Researcher: The surface in question is a strongly charged face of the target, the 3CxxC-type domain-containing protein from Monopterus albus. Strands and a helix supply lysines, an arginine and a glutamate, with a histidine, a tryptophan and an isoleucine among them. The binder is a nanobody, and both chains are numbered sequentially from the first residue shown.

Target sequence: LNVWCPKLWQEIFDELLYNELDYEDQWTLHFDYNLTNEVTKEKRKTGWKVHSHCARGGFQCNTCSRRWSSVKVTVLFHYRLKKDQGTVIMRPFGQSCHRCSNEYNNKYYRPGFFEVEVKRALLRLFAKIRKNCYGEQDDYDDKSEVRNKVLTKPHEAGLCEACQLGICCKDVE

Starting binder sequence: EVQLVESGGGVVQPGGSLRLSCVASRINIRRNDMAWYRQTPGNQRDWLATIDFAGDTYYADSVKGRFTVSRDNAKNTVYLQMNSLRPEDTALYYCRDVVYSYWGQGTLVTVSS

Predicted complex (target, then binder):
């Protein structure tokens, strides 16, 4: 839960492709830890789309072993279908430890996720893919997912990588 | 580890031509979009051209008609043919793998009399 695990994302991505995206096109998942929500001139010309997802994630500091969770963890996706190739590039955004962080050592830890959170994120991405790449109708705006409420501390933008870059999921429609 | 190595830069007179090469190692570019950028000191890198995995090409307005991007997947190589060069084309030219976001070290092109 509290450790970044790209293998989990890859495994669930592959599972969901088999069960949920019944097209002959080949889809792959990649990670780019410098991804932003702005589409460069290059990507605009070549057909890339952006999807931002807000998820619950957990963190652990390597220095003081403090653990914390957040319901506002940003996961960013760039995706494109061209001919028979679908490509997804993703970035999870991190948070700093409030105990250890200072102006000289502001390390962002990458979030860990439960399988259910990974599955929810990828299912929503797949709905966007079906809509925007394959032309299927989707009423996701009218649906809600029930989550257990978790009391967390107020969001500290100075510790949030996504907020420092202006792409925090709370600030994105 | 993964390397993109640009070559073919040099000094050329206005109106001349150069062909840049970008050789990739430790990745197979066959299924990836490959792009060319350039940079002058103190400025951001400017996108010039992209060739996607399917062979379709895209160009910035500033170079359309003068520059041609191509690829040779058997050699794991991307090319930029630059014609009708102008002094404002003087820059450090970079190759990029768009999917993995790798950059080369660049090759210098100088257009001067």
């Amino acid at each position: 839960l509290n450790v970044w695990c790209p293998k989990l994302w890859q495994e669930i991505f592959d599972e969901l492709l088999y069960n949920e995206l019944d097209y002959e096109d080949q889809w792959t998942l990649h990670f780019d830890y410098n991804l932003t929500n702005e589409v460069t001139k290059e990507k605009r010309k070549t057909g890339w789309k952006v999807h931002s997802h807000c998820a619950r994630g957990g963190f652990q500091c390597n220095t003081c072993s403090r653990r914390w969770s957040s319901v506002k963890v940003t996961v960013l996706f760039h995706y494109r279908l061209k001919k028979d190739q679908g490509t997804v590039i993703m970035r999870p955004f991190g948070q700093s430890c409030h105990r250890c962080s200072n102006e000289y050592n502001n390390k962002y830890y990458r979030p860990g996720f439960f399988e259910v959170e990974v599955k929810r994120a990828l299912l929503r991405l797949f709905a966007k893919i079906r809509k925007n790449c394959y032309g299927e109708q989707d009423d996701y705006d009218d649906k809600s997912e029930v989550r257990n409420k978790v009391l967390t501390k107020p969001h500290e933008a100075g510790l949030c990588e996504a907020c420092q870059l202006g792409i925090c999921c709370k600030d994105v429609e | 580890e993964v390397q993109l190595v640009e070559s073919g830069g040099g000094v050329v007179q206005p109106g001349g031509s150069l062909r840049l090469s970008c050789v990739a190692s430790r990745i197979n570019i066959r299924r990836n979009d490959m792009a060319w950028y350039r940079q002058t000191p103190g400025n951001q890198r400017d996108w010039l051209a992209t060739i996607d995995f399917a062979g379709d090409t895209y160009y910035a307005d500033s170079v359309k008609g003068r520059f041609t991007v191509s690829r040779d997947n058997a050699k794991n190589t991307v090319y930029l043919q630059m014609n009708s060069l102008r002094p404002e084309d003087t820059a450090l030219y970079y190759c990029r793998d768009v999917v993995y976001s790798y950059w080369g070290q660049g090759t210098l092109v100088t257009v001067s009399s």

How does the starting binder sit on that surface?

Modeller: Mostly by matching charges. In the model, the binder's Asp33, in the first binding loop (CDR1), forms a salt bridge with the target's Arg80. Asp52 and Asp56, in the second loop (CDR2), both pair with the target's Lys82. Arg96, in the third loop (CDR3), pairs with the target's Glu42. Around these, the binder's Trp47 and Phe53 lie against the target's lysines, while Val99 and Tyr100 rest on its His30. All of this, structures and effects alike, is computed: the complexes are predicted, then judged at the binding interface, and nothing is measured. Whether any of these designs really binds is unknown.

Researcher: The first step is Val99 to Ile, in CDR3. Characterise the effect of this mutation on binding to the target.

Modeller: Binding is predicted to improve, so Ile99 enters the reference. Val99 touches only the target's His30. Ile99 keeps that contact and also reaches the target's Trp48 and Thr87. The likely reason is size: a slightly larger greasy side chain covers more of this patch.

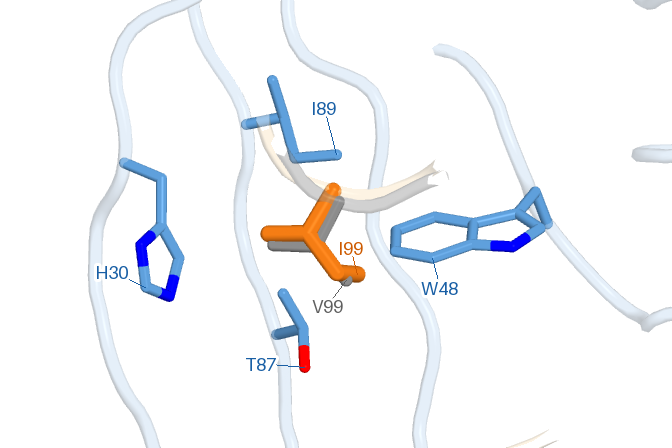
Close-up of Val99 to Ile, with the old side chain in gray, the new one in orange and the target's His30, Trp48, Thr87 and Ile89 in blue. The close-ups each come from a single predicted structure, whose polar contacts are dashed; the discussion ignores those that don't recur across predictions.

Researcher: The next step combines three mutations: Asn32 to Leu in CDR1, Ala54 to Ser in CDR2 and Val98 to Leu in CDR3. True or false: this variant binds the target less tightly than the reference does?

Modeller: False; it is predicted to bind more tightly, and all three mutations are carried forward. Position 32 has no steady contact with the target before or after. Ser54 still sits against the target's Lys83 and adds a hydrogen bond to Lys82, which alanine's side chain cannot make. Leu98, like Val98, lies on the target's Glu42. Nearby, the binder's Phe53 now also touches the target's Arg80, while Trp47 loses its contact with Lys45. The three changes arrive together, so the gain can't be assigned to any one of them.

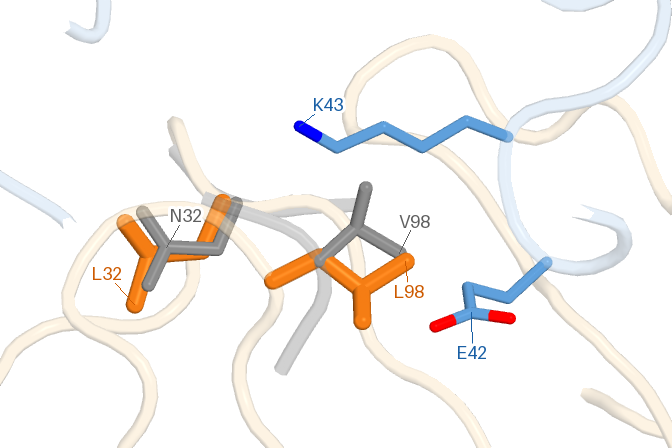
Close-up of Val98 to Leu and Asn32 to Leu, with the target's Glu42 and Lys43.

Researcher: Now Asp52 to Glu, in CDR2. Evaluate it: better binder, worse binder, or equivalent?

Modeller: A much worse binder, by prediction; the reference keeps Asp52. There, Asp52 holds a salt bridge with the target's Lys82. With Glu52 the model finds no binding arrangement it can trust, so there are no new contacts to compare. Glutamate has the same charge but is longer, so the inference is that length matters here as well as charge.

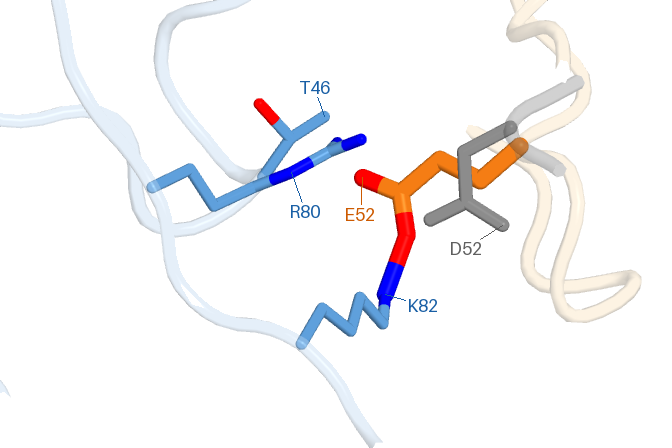
Close-up of Asp52 to Glu, with the target's Thr46, Arg80 and Lys82.

Researcher: Asp56 to Ile, also in CDR2. Characterise the effect of this mutation on binding to the target.

Modeller: Binding is predicted to suffer badly, and Asp56 stays. It is the second acid paired with the target's Lys82. Isoleucine has no charge to offer that lysine, which probably explains the loss. No dependable pose emerges for the variant.

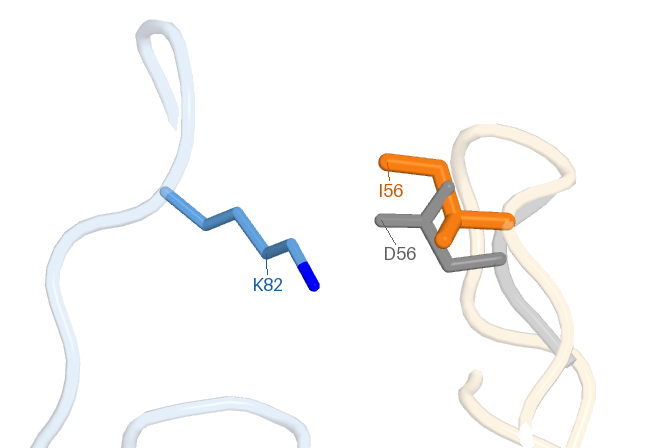
Close-up of Asp56 to Ile, with the target's Lys82.

Researcher: Arg96 to Asn, at the CDR3 end of the interface. True or false: the variant binds the target less tightly than the reference does?

Modeller: True, it is predicted to bind far less tightly, so Arg96 remains. Arg96 forms a salt bridge with the target's Glu42. Asparagine is polar but neutral and shorter, so it can't replace that attraction. The model is unsure how the variant would dock at all.

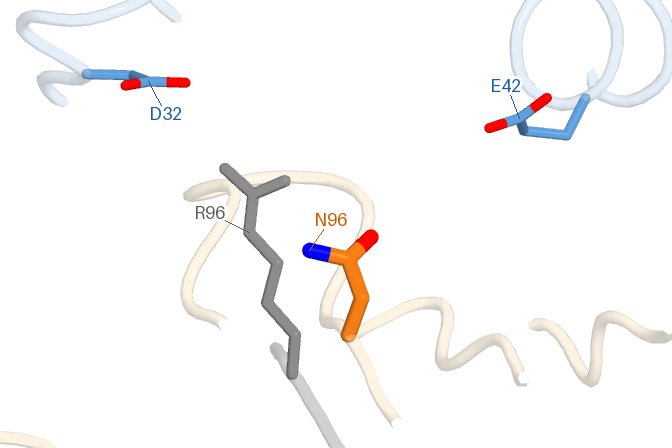
Close-up of Arg96 to Asn, with the target's Asp32 and Glu42.

Researcher: Asp33 to Asn, in CDR1. Evaluate it: better binder, worse binder, or equivalent?

Modeller: A much worse binder, according to the prediction, and the reference is unchanged. Asp33 pairs with the target's Arg80. Asparagine is almost the same size but carries no charge, which points to the lost negative charge as the likely cause. Again, the variant has no pose reliable enough to read contacts from.

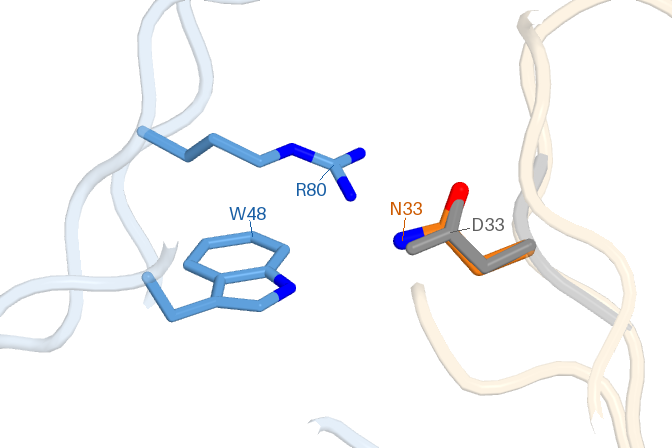
Close-up of Asp33 to Asn, laid onto the earlier design's pose, with the target's Trp48 and Arg80.

Researcher: Tyr100 to Asp, in CDR3. Characterise the effect of this mutation on binding to the target.

Modeller: Binding is predicted to improve, and Asp100 joins the reference. Tyr100 rests against the target's His30; Asp100 still touches that histidine and adds a hydrogen bond to it. There are costs: the binder's Arg31 loses a hydrogen bond to the target's Gln85, and Ser101 loses one to Asp32. The net gain may come from a small acidic side chain suiting this spot, beside a histidine, better than a bulky aromatic one.

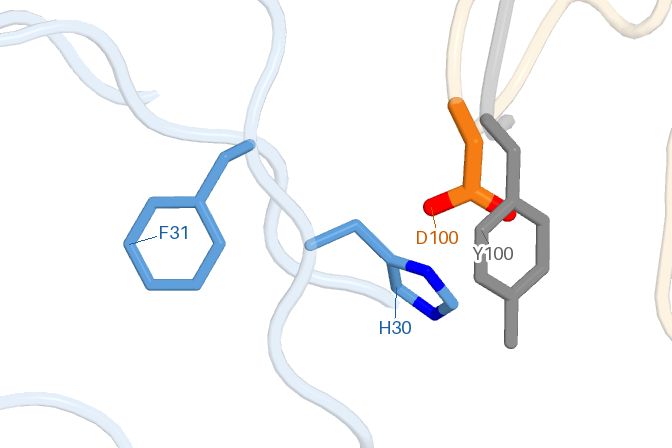
Close-up of Tyr100 to Asp, with the target's His30 and Phe31.

Researcher: Three mutations at once: Arg31 to Lys in CDR1, with Asp52 to Thr and Phe53 to Leu in CDR2. True or false: this variant binds the target less tightly than the reference does?

Modeller: True, much less tightly in the prediction, and none of the three is kept. In the reference, Arg31 contacts the target's Gln85, Asp52 pairs with Lys82, and Phe53 spans Arg80, Lys82 and Gln85. The variant yields no credible pose. Removing the charge at position 52 is a plausible contributor, but this step can't separate it from the other two changes.

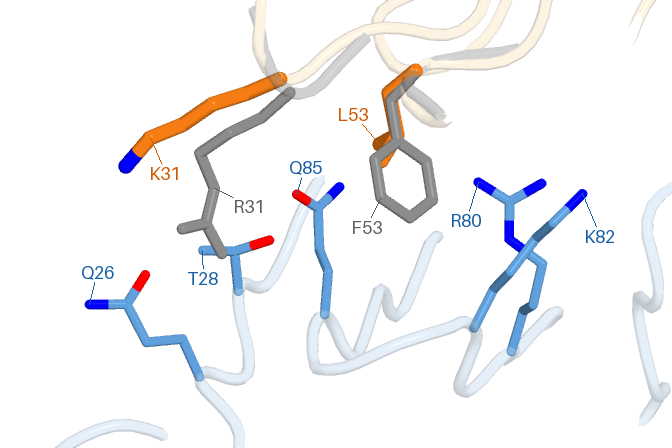
Close-up of Phe53 to Leu and Arg31 to Lys, laid onto the earlier design's pose, with the target's Gln26, Thr28, Arg80, Lys82 and Gln85.

Researcher: Leu98 to Val, which restores the starting residue at that CDR3 position. Evaluate it: better binder, worse binder, or equivalent?

Modeller: A much worse binder, as modelled, so Leu98 stays. Leu98 lies against the target's Glu42, and valine is smaller, so it probably covers less of that surface. The model does not settle on a pose for the variant. Because this is a single change, it shows that the reference depends on leucine here, at least with its present neighbours.

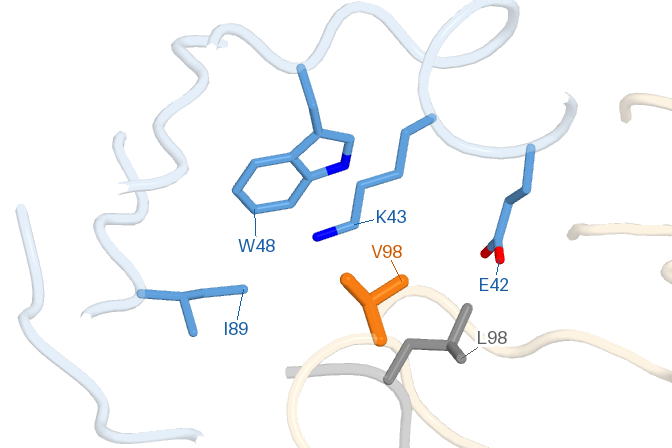
Close-up of Leu98 to Val, with the target's Glu42, Lys43, Trp48 and Ile89.

Researcher: Another trio: Ser54 to Ala in CDR2, with Leu98 to Ile and Asp100 to Tyr in CDR3. Characterise the effect of these mutations on binding to the target.

Modeller: Binding is predicted to suffer badly, and the reference stands. Here a pose does appear. Ala54 still touches the target's Lys83, but Ile98 makes only marginal contact with Glu42, Lys43 and Ile89, and Tyr100 touches His30 without the hydrogen bond Asp100 makes. Some contacts appear elsewhere, including one from the binder's Trp47 to the target's Lys45, but evidently they don't compensate. The weak fit of Ile98 may contribute, though the three effects can't be separated.

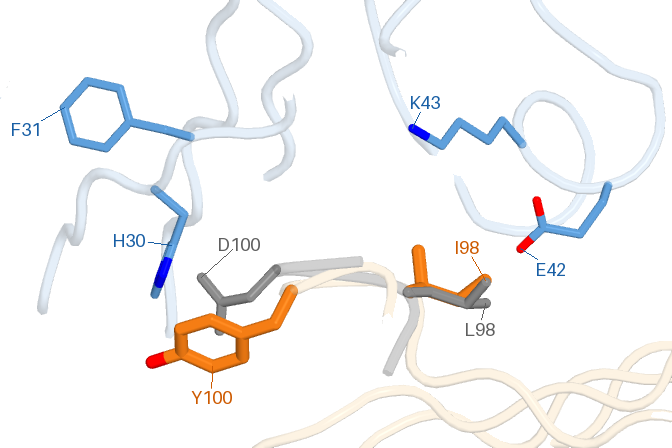
Close-up of Leu98 to Ile and Asp100 to Tyr, with the target's His30, Phe31, Glu42 and Lys43.

Researcher: Asn28 to Thr, in CDR1. True or false: the variant binds the target less tightly than the reference does?

Modeller: False; binding is predicted to be roughly equal, and the reference keeps Asn28. Neither side chain has a steady contact with the target, which fits the small effect. The binder's Arg31 gains a hydrogen bond to the target's Gln85, with no clear benefit.

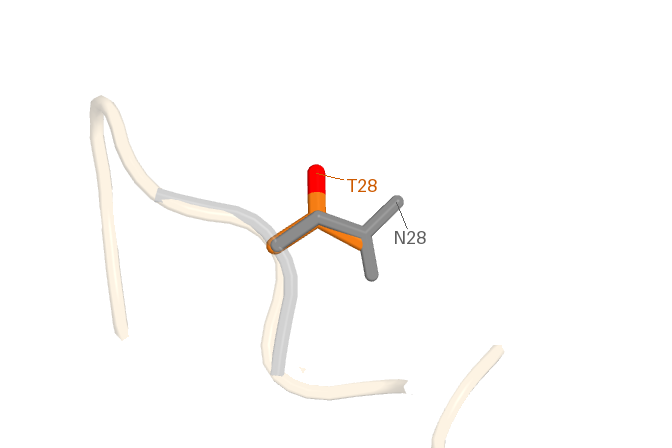
Close-up of Asn28 to Thr, where no target residue is close enough to be drawn.

Researcher: Asp56 to Thr, in CDR2. Evaluate it: better binder, worse binder, or equivalent?

Modeller: A much worse binder, by prediction; Asp56 stays. Threonine is polar, but it is uncharged and so can't form the salt bridge with the target's Lys82. As with isoleucine here, the prediction gives no trustworthy pose. Polarity alone does not seem to be enough.

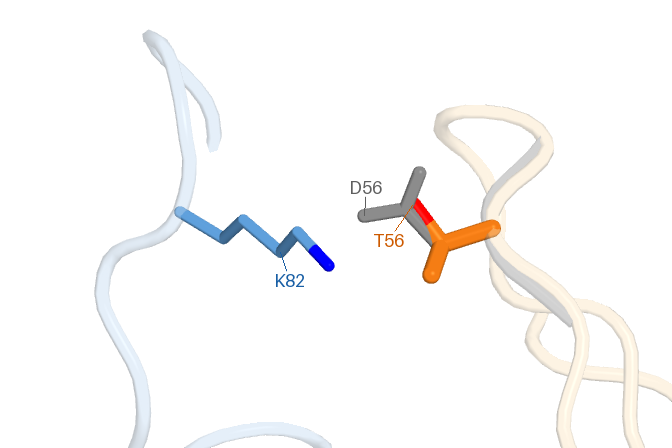
Close-up of Asp56 to Thr, laid onto the earlier design's pose, with the target's Lys82.

Researcher: Ala35 to Ser, at the end of CDR1. Characterise the effect of this mutation on binding to the target.

Modeller: Binding is predicted to suffer badly, and Ala35 is retained. Ala35 has no steady contact with the target, whereas Ser35 gains a hydrogen bond to Glu42. Other contacts rearrange: the binder's Phe53 leaves the target's Arg80, and Tyr58 loses its hydrogen bond to the backbone of Lys45. Those losses may matter, but the contacts don't really explain so large a drop.

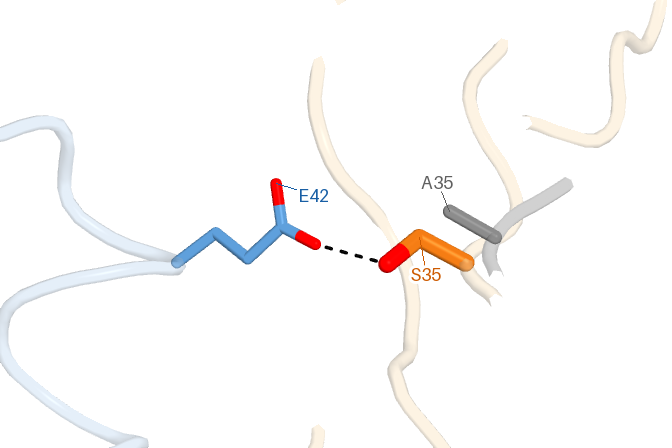
Close-up of Ala35 to Ser, with the target's Glu42.

Researcher: Ser54 to Asp, in CDR2. True or false: the variant binds the target less tightly than the reference does?

Modeller: True, far less tightly in the prediction, so Ser54 remains. Asp54 does form salt bridges with the target's Lys82 and Lys83, but the whole pose shifts. The binder's Tyr58 loses its hydrogen bond to the backbone of Lys45, and Asp100 no longer rests on His30. A likely reading is that the extra charge draws the binder towards the lysines at the expense of contacts elsewhere.

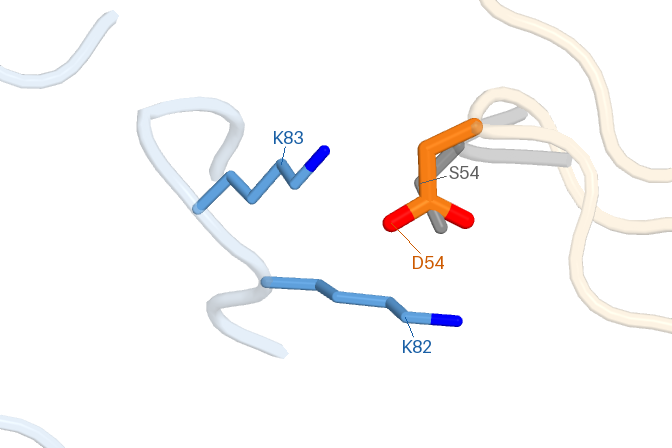
Close-up of Ser54 to Asp, with the target's Lys82 and Lys83.

Researcher: Three together: Asn28 to Thr and Ala35 to Ser in CDR1, and Asp100 to Tyr in CDR3. Evaluate the combination: better binder, worse binder, or equivalent?

Modeller: A worse binder, as predicted, though the drop is less severe than for Ala35 to Ser alone. The reference is unchanged. Thr28 again has no steady contact. Ser35 bonds to the target's Glu42, with the same losses at Phe53 and Tyr58 as before, so it probably contributes to the harm. Tyr100 both touches His30 and hydrogen-bonds to it, so that bond alone can't account for the preference for aspartate.

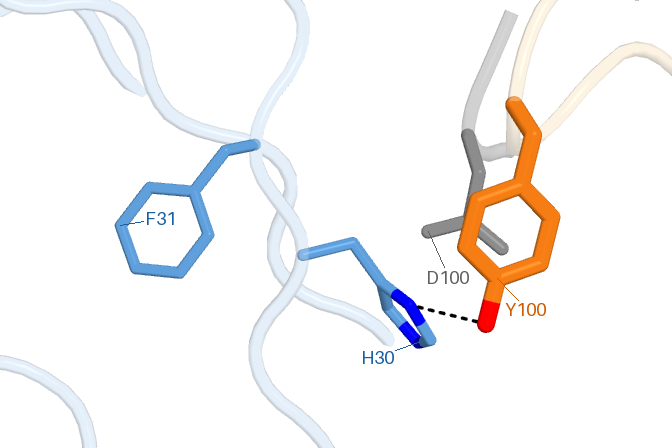
Close-up of Asp100 to Tyr, with the target's His30 and Phe31.

Researcher: Asp56 to Trp, in CDR2. Characterise the effect of this mutation on binding to the target.

Modeller: Binding is predicted to suffer badly, and Asp56 stays. Tryptophan offers a large aromatic surface but no negative charge for the target's Lys82. No firm pose results, just as with isoleucine and threonine. The common factor is the missing charge.

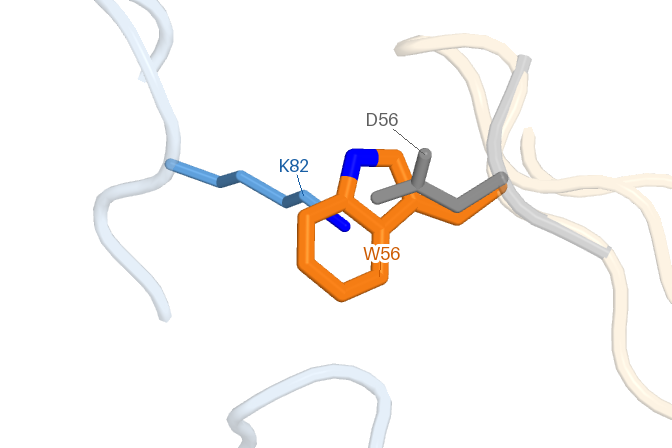
Close-up of Asp56 to Trp, laid onto the earlier design's pose, with the target's Lys82.

Researcher: Asp33 to Glu in CDR1, Ser54 to Gln in CDR2 and Ile99 to Leu in CDR3, all together. True or false: this variant binds the target less tightly than the reference does?

Modeller: True, it is predicted to bind far less tightly, and none of the three is adopted. In the reference, Asp33 pairs with the target's Arg80, Ser54 touches Lys83, and Ile99 sits among His30, Trp48, Thr87 and Ile89. Each replacement is fairly conservative, yet no convincing pose survives. Altered length or shape at these fitted positions may be to blame, but the step can't say which one.

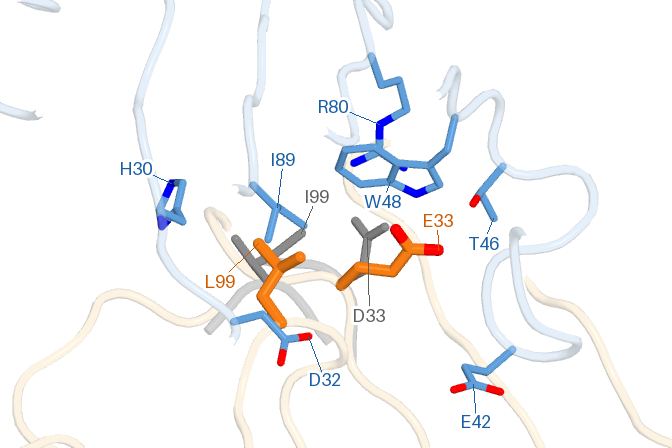
Close-up of Ile99 to Leu and Asp33 to Glu, laid onto the earlier design's pose, with the target's His30, Asp32, Glu42, Thr46, Trp48, Arg80 and Ile89.

Researcher: Which design is the best overall, then?

Modeller: The reference set by Tyr100 to Asp. It differs from the starting binder by Asn32 to Leu, Ala54 to Ser, Val98 to Leu, Val99 to Ile and Tyr100 to Asp. It is predicted to bind far better than the start, though confidence in its modelled interface is only moderate.

Final binder sequence: EVQLVESGGGVVQPGGSLRLSCVASRINIRRLDMAWYRQTPGNQRDWLATIDFSGDTYYADSVKGRFTVSRDNAKNTVYLQMNSLRPEDTALYYCRDLIDSYWGQGTLVTVSS

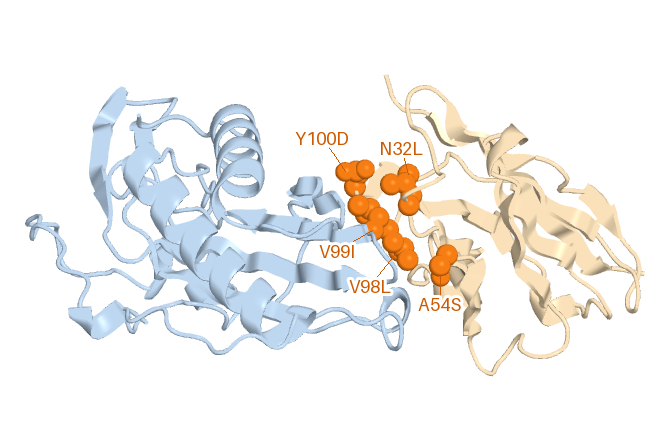
The whole final complex, with the target in pale blue, the binder in pale orange and the side chains that differ from the start shown as orange spheres.

Researcher: What does this target want from a binder?

Modeller: Above all, the predictions favor charges placed opposite its own. Position 33 needs an aspartate for the target's Arg80, since even asparagine fails there. Positions 52 and 56 need aspartates for Lys82: glutamate fails at 52, and isoleucine, threonine and tryptophan all fail at 56. Position 96 favors arginine, facing Glu42, over asparagine.

Between those charges, the predictions favor fitted greasy side chains in CDR3. Leucine at 98 clearly outdoes valine in the final setting, and isoleucine does poorly there, though only in a combination. Isoleucine at 99 improves on valine; leucine is tested there only alongside other changes. At 100, aspartate beats tyrosine beside His30.

Some positions call for restraint. Alanine at 35 is best left alone, even though serine gains a hydrogen bond. Small, neutral serine suits 54, where an added aspartate shifts the pose; its advantage over alanine is never isolated. Position 28 appears indifferent to threonine, and the value of leucine at 32 remains unclear.

So avoid removing a paired charge, lengthening an acid that already fits, or adding a new charge just because lysines are nearby. A new contact is worth having only if the rest of the interface stays in place.